Q: What are the two sequences?

A: The target is KdsC, a 3-deoxy-D-manno-octulosonate 8-phosphate phosphatase from Gammaproteobacteria: MTFLDRPDEALTPAQRAAGIRLAVFDVDGVMTDGRLYLGPDGGETKTMHIRDGLGLKRLSAAGVEIAVISGRPSPPVAARLADLGVQEVHMACDDKTAKLAELREARSLADGQIAVMGDDLPDLDIMRSAGLALTVADAVPEIREIAHWVSAAPGGHGAVREACELIIAAVEAD

The starting design is a 76-residue minibinder: MELIEYARYRAEDLSPEEAEDIIDELLEELGEEPEEAVEIGYESGVLFVIVTEDDIIWFYVNYDTKIVYSWEFRRR

Predicted starting complex, target first:
């Protein structure tokens, strides 16, 4: 088996992280614990960890662009992300593959320069296409099996901060 | 709700006093008449949630980055 075809020649998560220029995150189950508190007027509440907010700011300061792609509409989530300075905040997105392709093409990036963090089946295809596929400790089995890296924390408990610090360390050492 | 459009706008001089004027100009360009509006303050900016006859529009004004975010959704 040659270097190019050998599974034991696969890149480590840190090696994959060194080339990342765009990091794409899901919200529910990644930045949140995936639970919805459903209100009497059809509203929903979810919690985000402030530790992740500093991680995102640090990642941006390290020169990595951040995008968020969520299938759900949520005004407070959109506002929180915009308040943090995240510029690509895509809410109510039905086709994550198409949105990722738009972001990639607009930036002339190769797949190997994109990291994707997801936790459930809607993220599967964009994670498979990514140079670095990241997930959370409590992600569904299908996602954990294709991920290159799994956080120690579950979603909404600092998992995004862990992912940010992995990428920061790699890009700053490179 | 179905997302119609996501957009970002850079405002050269963005302050709390100017935010409502910018939002009014954006609504006029969209041809939208607000029926209800809510403002929610954040550390670096303000979220406007605007309900019209047919649509819901979110605007987030970030005073630090000078960027106005816009999400337009079809209500029905």
């Amino acid at each position: 088996m040659t270097f190019l075809d050998r599974p034991d020649e696969a890149l480590t998560p840190a090696q994959r992280a060194a080339g990342i220029r765009l990091a794409v995150f899901d919200v529910d189950g990644v930045m949140t614990d995936g639970r919805l508190y459903l209100g009497p007027d059809g509203g929903e509440t979810k919690t985000m960890h402030i530790r992740d907010g500093l991680g995102l700011k640090r990642l941006s300061a390290a020169g990595v662009e951040i995008a968020v792609i969520s299938g759900r509409p949520s005004p407070p989530v959109a506002a929180r992300l915009a308040d943090l300075g995240v510029q690509e905040v895509h809410m109510a997105c039905d086709d994550k593959t198409a949105k990722l392709a738009e972001l990639r093409e607009a930036r002339s990036l190769a797949d190997g320069q994109i990291a994707v963090m997801g936790d459930d089946l809607p993220d599967l295809d964009i994670m498979r296409s990514a140079g670095l596929a990241l997930t959370v400790a409590d992600a569904v089995p299908e996602i954990r099996e294709i991920a290159h890296w799994v956080s120690a924390a579950p979603g909404g408990h600092g998992a995004v901060r862990e992912a940010c610090e992995l990428i920061i360390a790699a890009v700053e050492a490179d | 709700m179905e997302l119609i459009e996501y957009a970002r706008y850079r405002a050269e001089d963005l302050s709390p006093e100017e935010a409502e004027d910018i939002i009014d100009e954006l609504l006029e360009e969209l041809g939208e008449e607000p029926e209800e509006a809510v403002e929610i303050g954040y550390e670096s900016g303000v979220l406007f949630v605007i309900v019209t006859e047919d649509d819901i529009i979110w605007f987030y004004v970030n005073y630090d980055t000078k960027i106005v975010y816009s999400w337009e959704f079809r209500r029905r």

Q: Where do they meet?

A: The binder lays a sheet against a target helix carrying P75, P76, A78, A79, A82 and D83, the strand from E88 to M91, and the adjoining loops. All structures and binding outcomes here are computed predictions, not measurements. The starting design is the current lead, and mutation positions refer to the binder.

Q: What is the expected effect on binding of W to F at position 58 with W to V at position 71?

A: It is likely much impaired. In the lead, binder W58 covers target P73, S74, P75, A78 and M91, while W71 touches A78, V89 and M91 and hydrogen-bonds to the V89 backbone. The variant has no reliable placement. Smaller side chains probably leave this largely nonpolar patch underfilled, though the two effects cannot be separated.

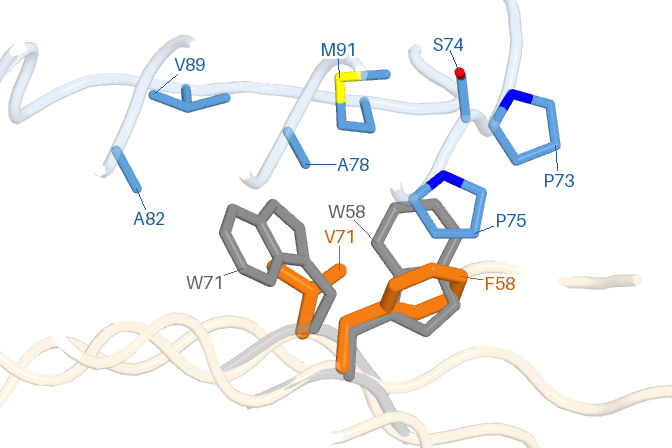
W to F at position 58 and W to V at position 71, overlaid on the lead's pose near target P75, A78 and M91, with old side chains gray, new ones orange and target residues blue. These views use one predicted model apiece and draw its polar contacts as dashes; only those that persist from model to model count as bonds in the text.

Q: Is it neutral to combine R to Q at position 8, Y to M at position 42 and Y to F at position 60?

A: No, it is predicted to be very detrimental. Binder R8 forms a salt bridge with target E88, Y42 rests on A79, and Y60 hydrogen-bonds to D83. The variant's position is uncertain. Losing the charge or the Y60 hydroxyl could matter, but no mutation is tested alone.

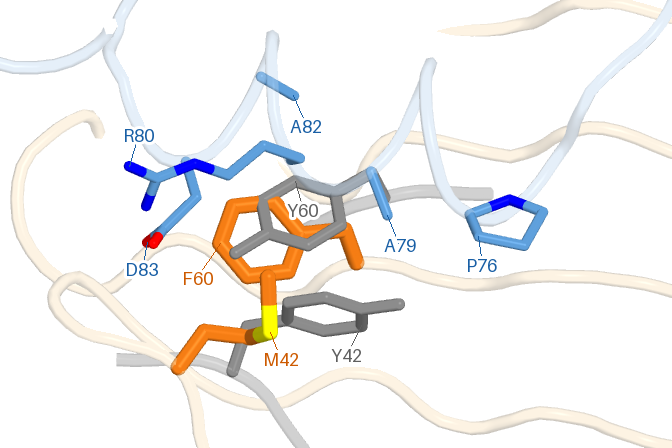
Y to F at position 60 and Y to M at position 42, near target A79, A82 and D83.

Q: How does R to F at position 8 with I to K at position 67 alter recognition?

A: Predicted recognition worsens sharply, and the model finds no convincing arrangement. F cannot reproduce the polar side-chain contacts of binder R8 with target Q87 and E88. Binder I67 only grazes Q87, but its replacement may also contribute.

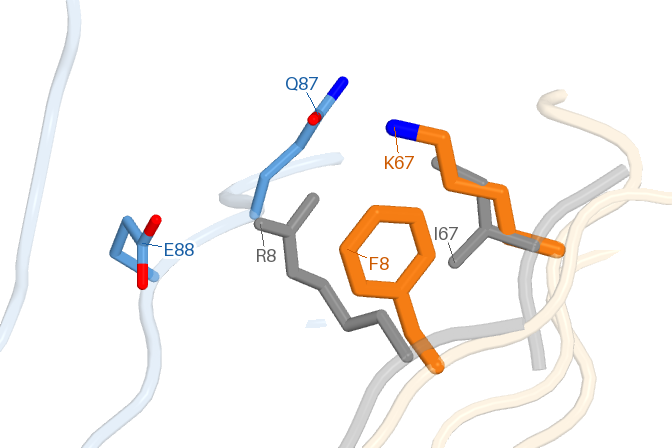
R to F at position 8 and I to K at position 67, overlaid on the lead's pose beside target Q87 and E88.

Q: Is binding impaired by L to E at position 3?

A: Not at all; it is predicted to be enhanced. Binder L3, in the first strand, only brushes target M91 and A92. E3 forms a salt bridge with K99, hydrogen-bonds to H90 and the M91 backbone, pairs backbones with A92 and touches C93. Binder Y42 also gains contact with P76. A carboxylate seems to suit these polar partners, which L could not engage. This variant becomes the current lead.

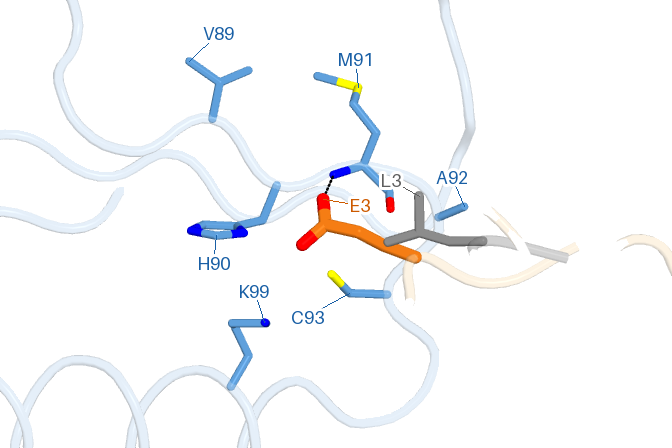
L to E at position 3, among target H90, M91, A92 and K99.

Q: By your best estimate, does Y to R at position 69 with F to Y at position 73 strengthen, weaken or preserve binding?

A: It weakens it greatly, by this estimate. In the fifth strand, binder Y69 touches target A82 and hydrogen-bonds to the V86 backbone, while F73 lies against M91 and A92. The variant cannot be placed reliably. Both mutations add polarity beside nonpolar side chains, which may be the cost.

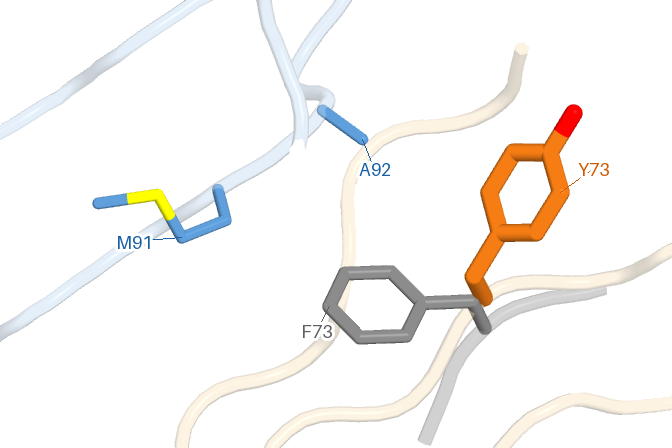
F to Y at position 73, overlaid on the lead's pose beside target M91 and A92.

Q: What binding outcome is expected from Y to H at position 6?

A: Binding is likely impaired relative to the lead. Binder H6 keeps the hydrogen bonds to the target backbone at Q87 and V89 and still touches V89 and H90, but loses contact with E88. The smaller, more polar ring probably covers this strand less well.

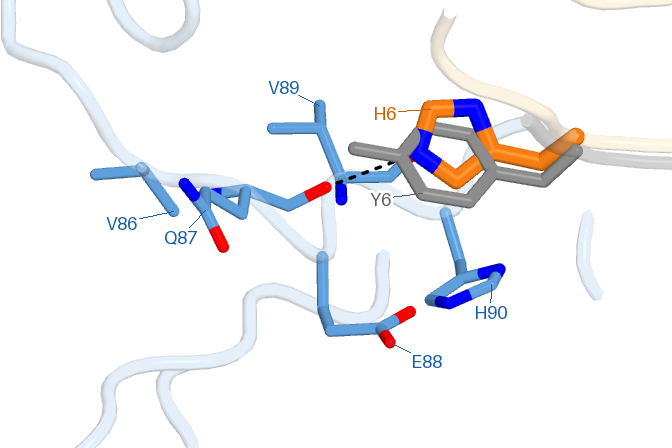
Y to H at position 6, along the target stretch from Q87 to H90.

Q: Is changing D to N at positions 54 and 64 neutral for binding?

A: No, it is predicted to be beneficial. Neither binder loop position touches the target consistently, before or after, so contacts do not explain the gain. Removing negative charge from an acidic binder might ease repulsion, but that is speculation. Both mutations join the current lead.

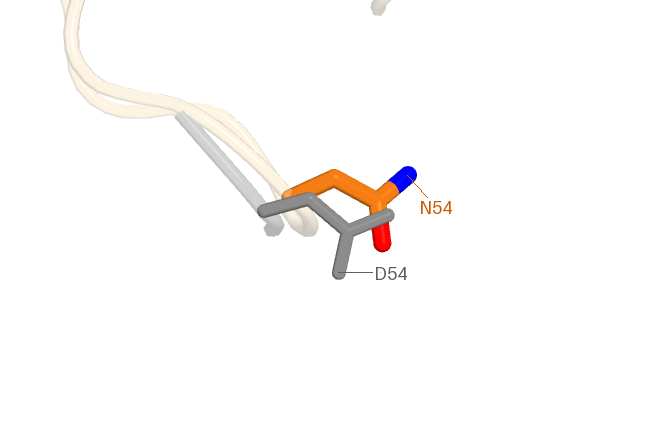
D to N at position 54, with no target residue close enough to draw.

Q: How does R to N at position 8 alter recognition?

A: Recognition worsens in the prediction. In this lead, binder R8 lies against target Q87 and hydrogen-bonds to its backbone. N8 keeps the bond but loses the packing, suggesting that the length of the side chain is useful.

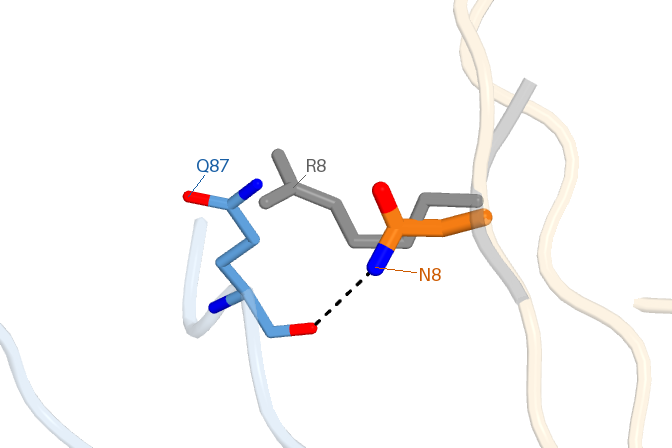
R to N at position 8, beside target Q87.

Q: Is binding impaired by Y to I at position 60 with N to Y at position 62?

A: Yes, severely, according to the model, which cannot settle on a placement. In the lead, these fourth-strand residues both hydrogen-bond to target D83, and Y60 also covers A79 and A82. I cannot make that bond, and Y at position 62 may be too bulky.

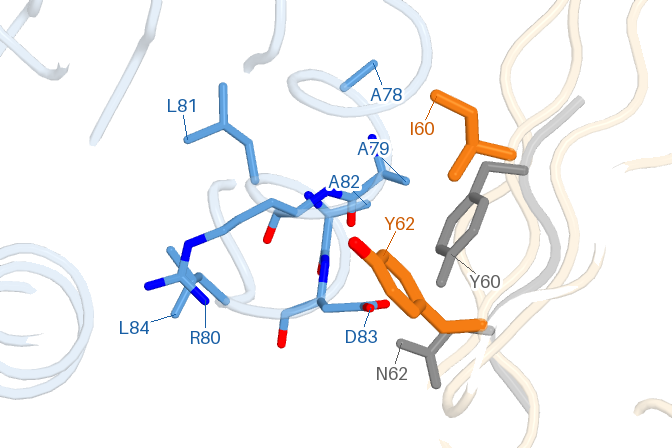
Y to I at position 60 and N to Y at position 62, overlaid on the lead's pose near target A79, A82 and D83.

Q: What is your best estimate for N to Y at position 62 alone?

A: It greatly weakens predicted binding, again leaving the complex uncertain. This mutation is therefore damaging even with binder Y60 intact. The short amide of N62 reaches target D83, whereas a large ring probably crowds the helix.

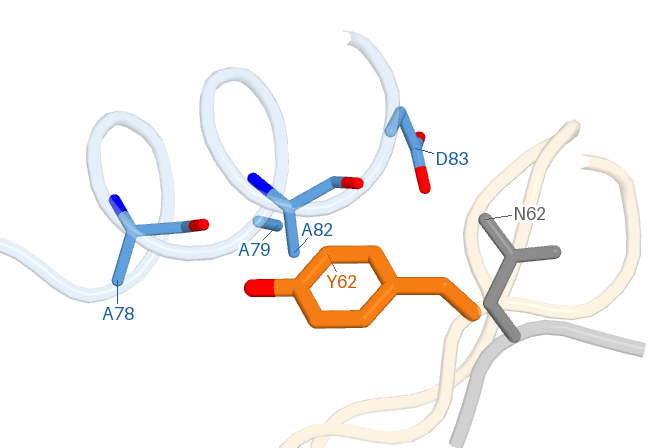
N to Y at position 62, overlaid on the lead's pose near target A82 and D83.

Q: What is expected from N to K at position 62, W to L at position 71 and F to L at position 73?

A: Binding is likely much impaired, with no dependable bound structure. K could in principle pair with target D83, but the variant also gives up the rings against A78, V89, M91 and A92, and the side chain bonded to the V89 backbone. The blame cannot be divided.

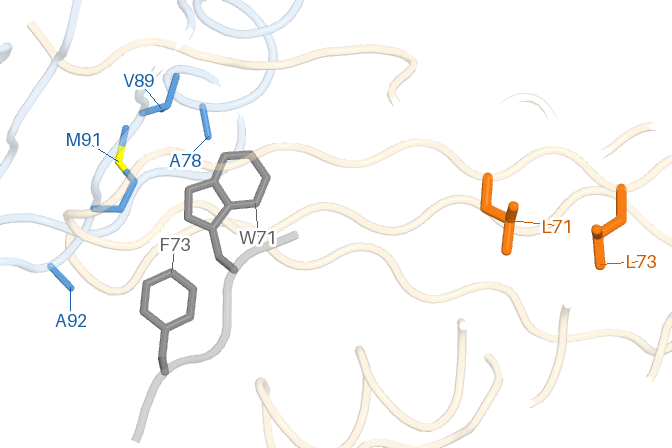
W to L at position 71 and F to L at position 73, overlaid on the lead's pose near target A78, V89, M91 and A92.

Q: Is K to G at position 66 a neutral mutation?

A: No, it is predicted to be detrimental. Neither residue makes lasting contact with the target, and binder V49 even gains contact with target P75, so the contacts offer no explanation. G might loosen the binder's fifth strand.

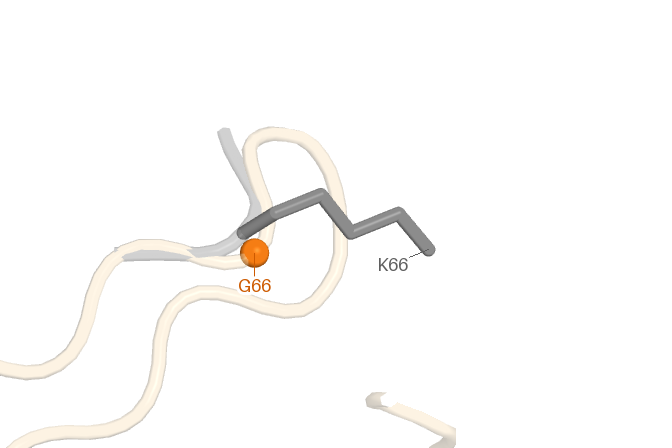
K to G at position 66, with no target residue near enough to show.

Q: How does N to Q at position 62 with Y to L at position 69 alter recognition?

A: Modelled recognition worsens greatly, and the binder's location becomes unclear. Q keeps the amide, but its extra length may misalign it with target D83. L lacks the hydroxyl with which Y69 can reach the V86 backbone. Either could be responsible.

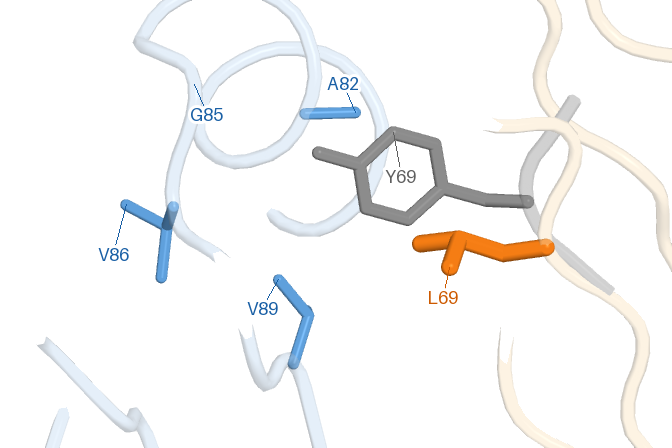
Y to L at position 69, overlaid on the lead's pose near target A82, V86 and V89.

Q: Is binding impaired by M to F at position 1, Y to F at position 42 and L to V at position 47?

A: Yes, it is predicted to be badly impaired. Binder F1 still touches target P73, and F42 still touches P76 and A79. However, V47 only skims P75 and A79, where L47 sat against P75, and binder Y69 loses its bond to the V86 backbone. The shorter V is a plausible cause, though it is not isolated.

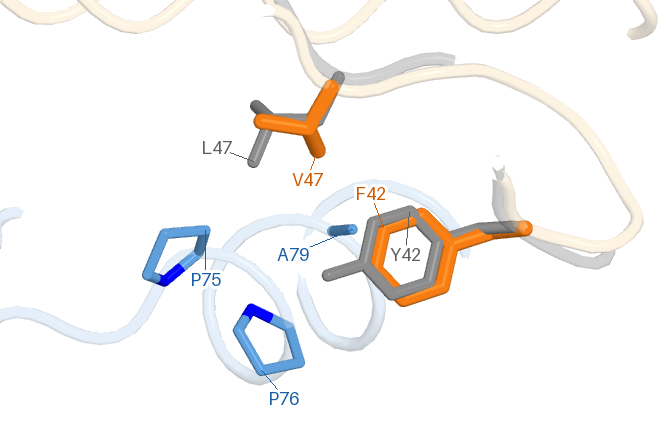
Y to F at position 42 and L to V at position 47, facing target P75, P76 and A79.

Q: Would you estimate that Y to F at position 6, L to M at position 47 and I to E at position 56 strengthen, weaken or preserve binding?

A: They strengthen it, by this estimate. Binder F6 gives up the hydrogen bonds to the target backbone but still covers E88, V89 and H90. M47 reaches A79 as well as P75, and binder Y69 gains contact with V89. Position 56 has no stable target contact either way. Fuller nonpolar packing may explain the gain, but no single mutation can take the credit. All three enter the current lead.

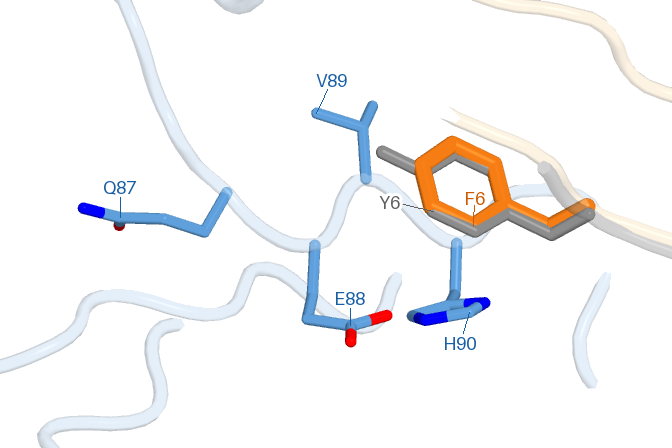
Y to F at position 6, beside target E88, V89 and H90.

Q: What is expected from F to M at position 6, Y to R at position 60 and Y to F at position 69?

A: Binding is likely far weaker. Binder M6 trades target E88, V89 and H90 for Q87. R60 forms a salt bridge with D83 but leaves A82, and F69 loses V89 and the bond to V86. Elsewhere, binder S44 gains a hydrogen bond to D83, while E3 loses its M91 bond and C93 contact and Y42 leaves P76. The new polar contacts apparently cannot offset these losses.

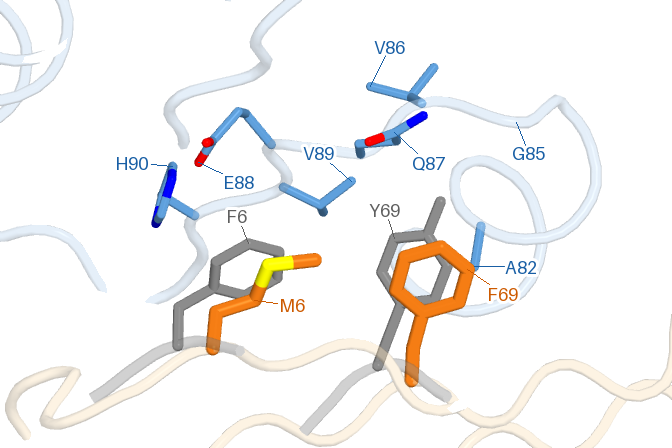
F to M at position 6 and Y to F at position 69, near target A82, V86, E88, V89 and H90.

Q: Is F to M at position 6 with Y to K at position 60 neutral?

A: No, it is predicted to be very detrimental, and no trustworthy complex emerges. K offers a charge for target D83, but flexible chains probably replace the rings poorly over A79, A82 and the strand around V89. Their separate effects are unknown.

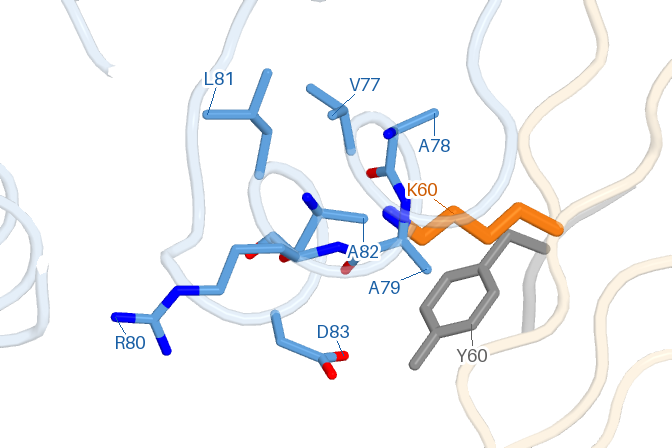
Y to K at position 60, overlaid on the lead's pose near target A79, A82 and D83.

Q: Which design is best overall?

A: It carries L to E at position 3, Y to F at position 6, L to M at position 47, I to E at position 56, and D to N at positions 54 and 64. It is predicted to bind far better than the start, with a confidently modelled interface. Its sequence is: MEEIEFARYRAEDLSPEEAEDIIDELLEELGEEPEEAVEIGYESGVMFVIVTENDEIWFYVNYNTKIVYSWEFRRR

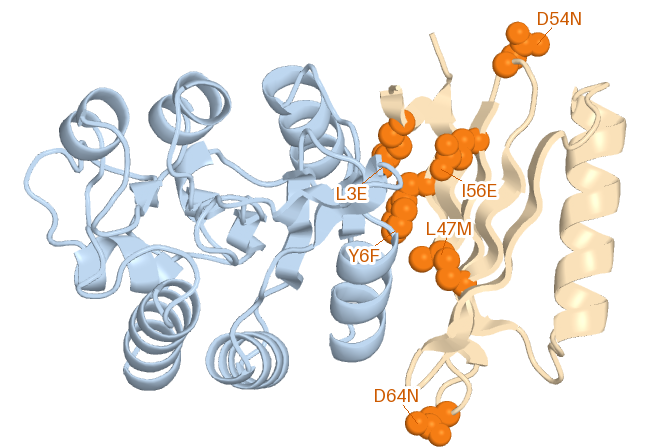
The final complex, with the target pale blue, the binder pale orange and side chains that differ from the start as orange spheres.

Q: What does this target want from a binder?

A: The predictions favor broad nonpolar coverage anchored by well-placed polar groups. Binder W58, W71 and F73 supply large rings for the patch around target P75, A78, V89, M91 and A92, with Y42 and M47 over the helix at P75, P76 and A79. Y60 and Y69 combine packing with hydrogen bonds to target D83 and the V86 backbone. Much of this evidence comes from combined mutations.

Single mutations give firmer guidance: E at position 3 to meet target H90 and K99, long R rather than N at position 8 beside Q87, and compact N rather than Y at position 62 beside D83. Position 6 appears to need a six-membered aromatic ring, with the hydroxyl dispensable.

The predictions argue against shrinking the interface rings, trading them for flexible charged chains, or putting G at position 66. Positions away from the target still deserve attention, since the neutral amides at 54 and 64 are favored together without steady contact.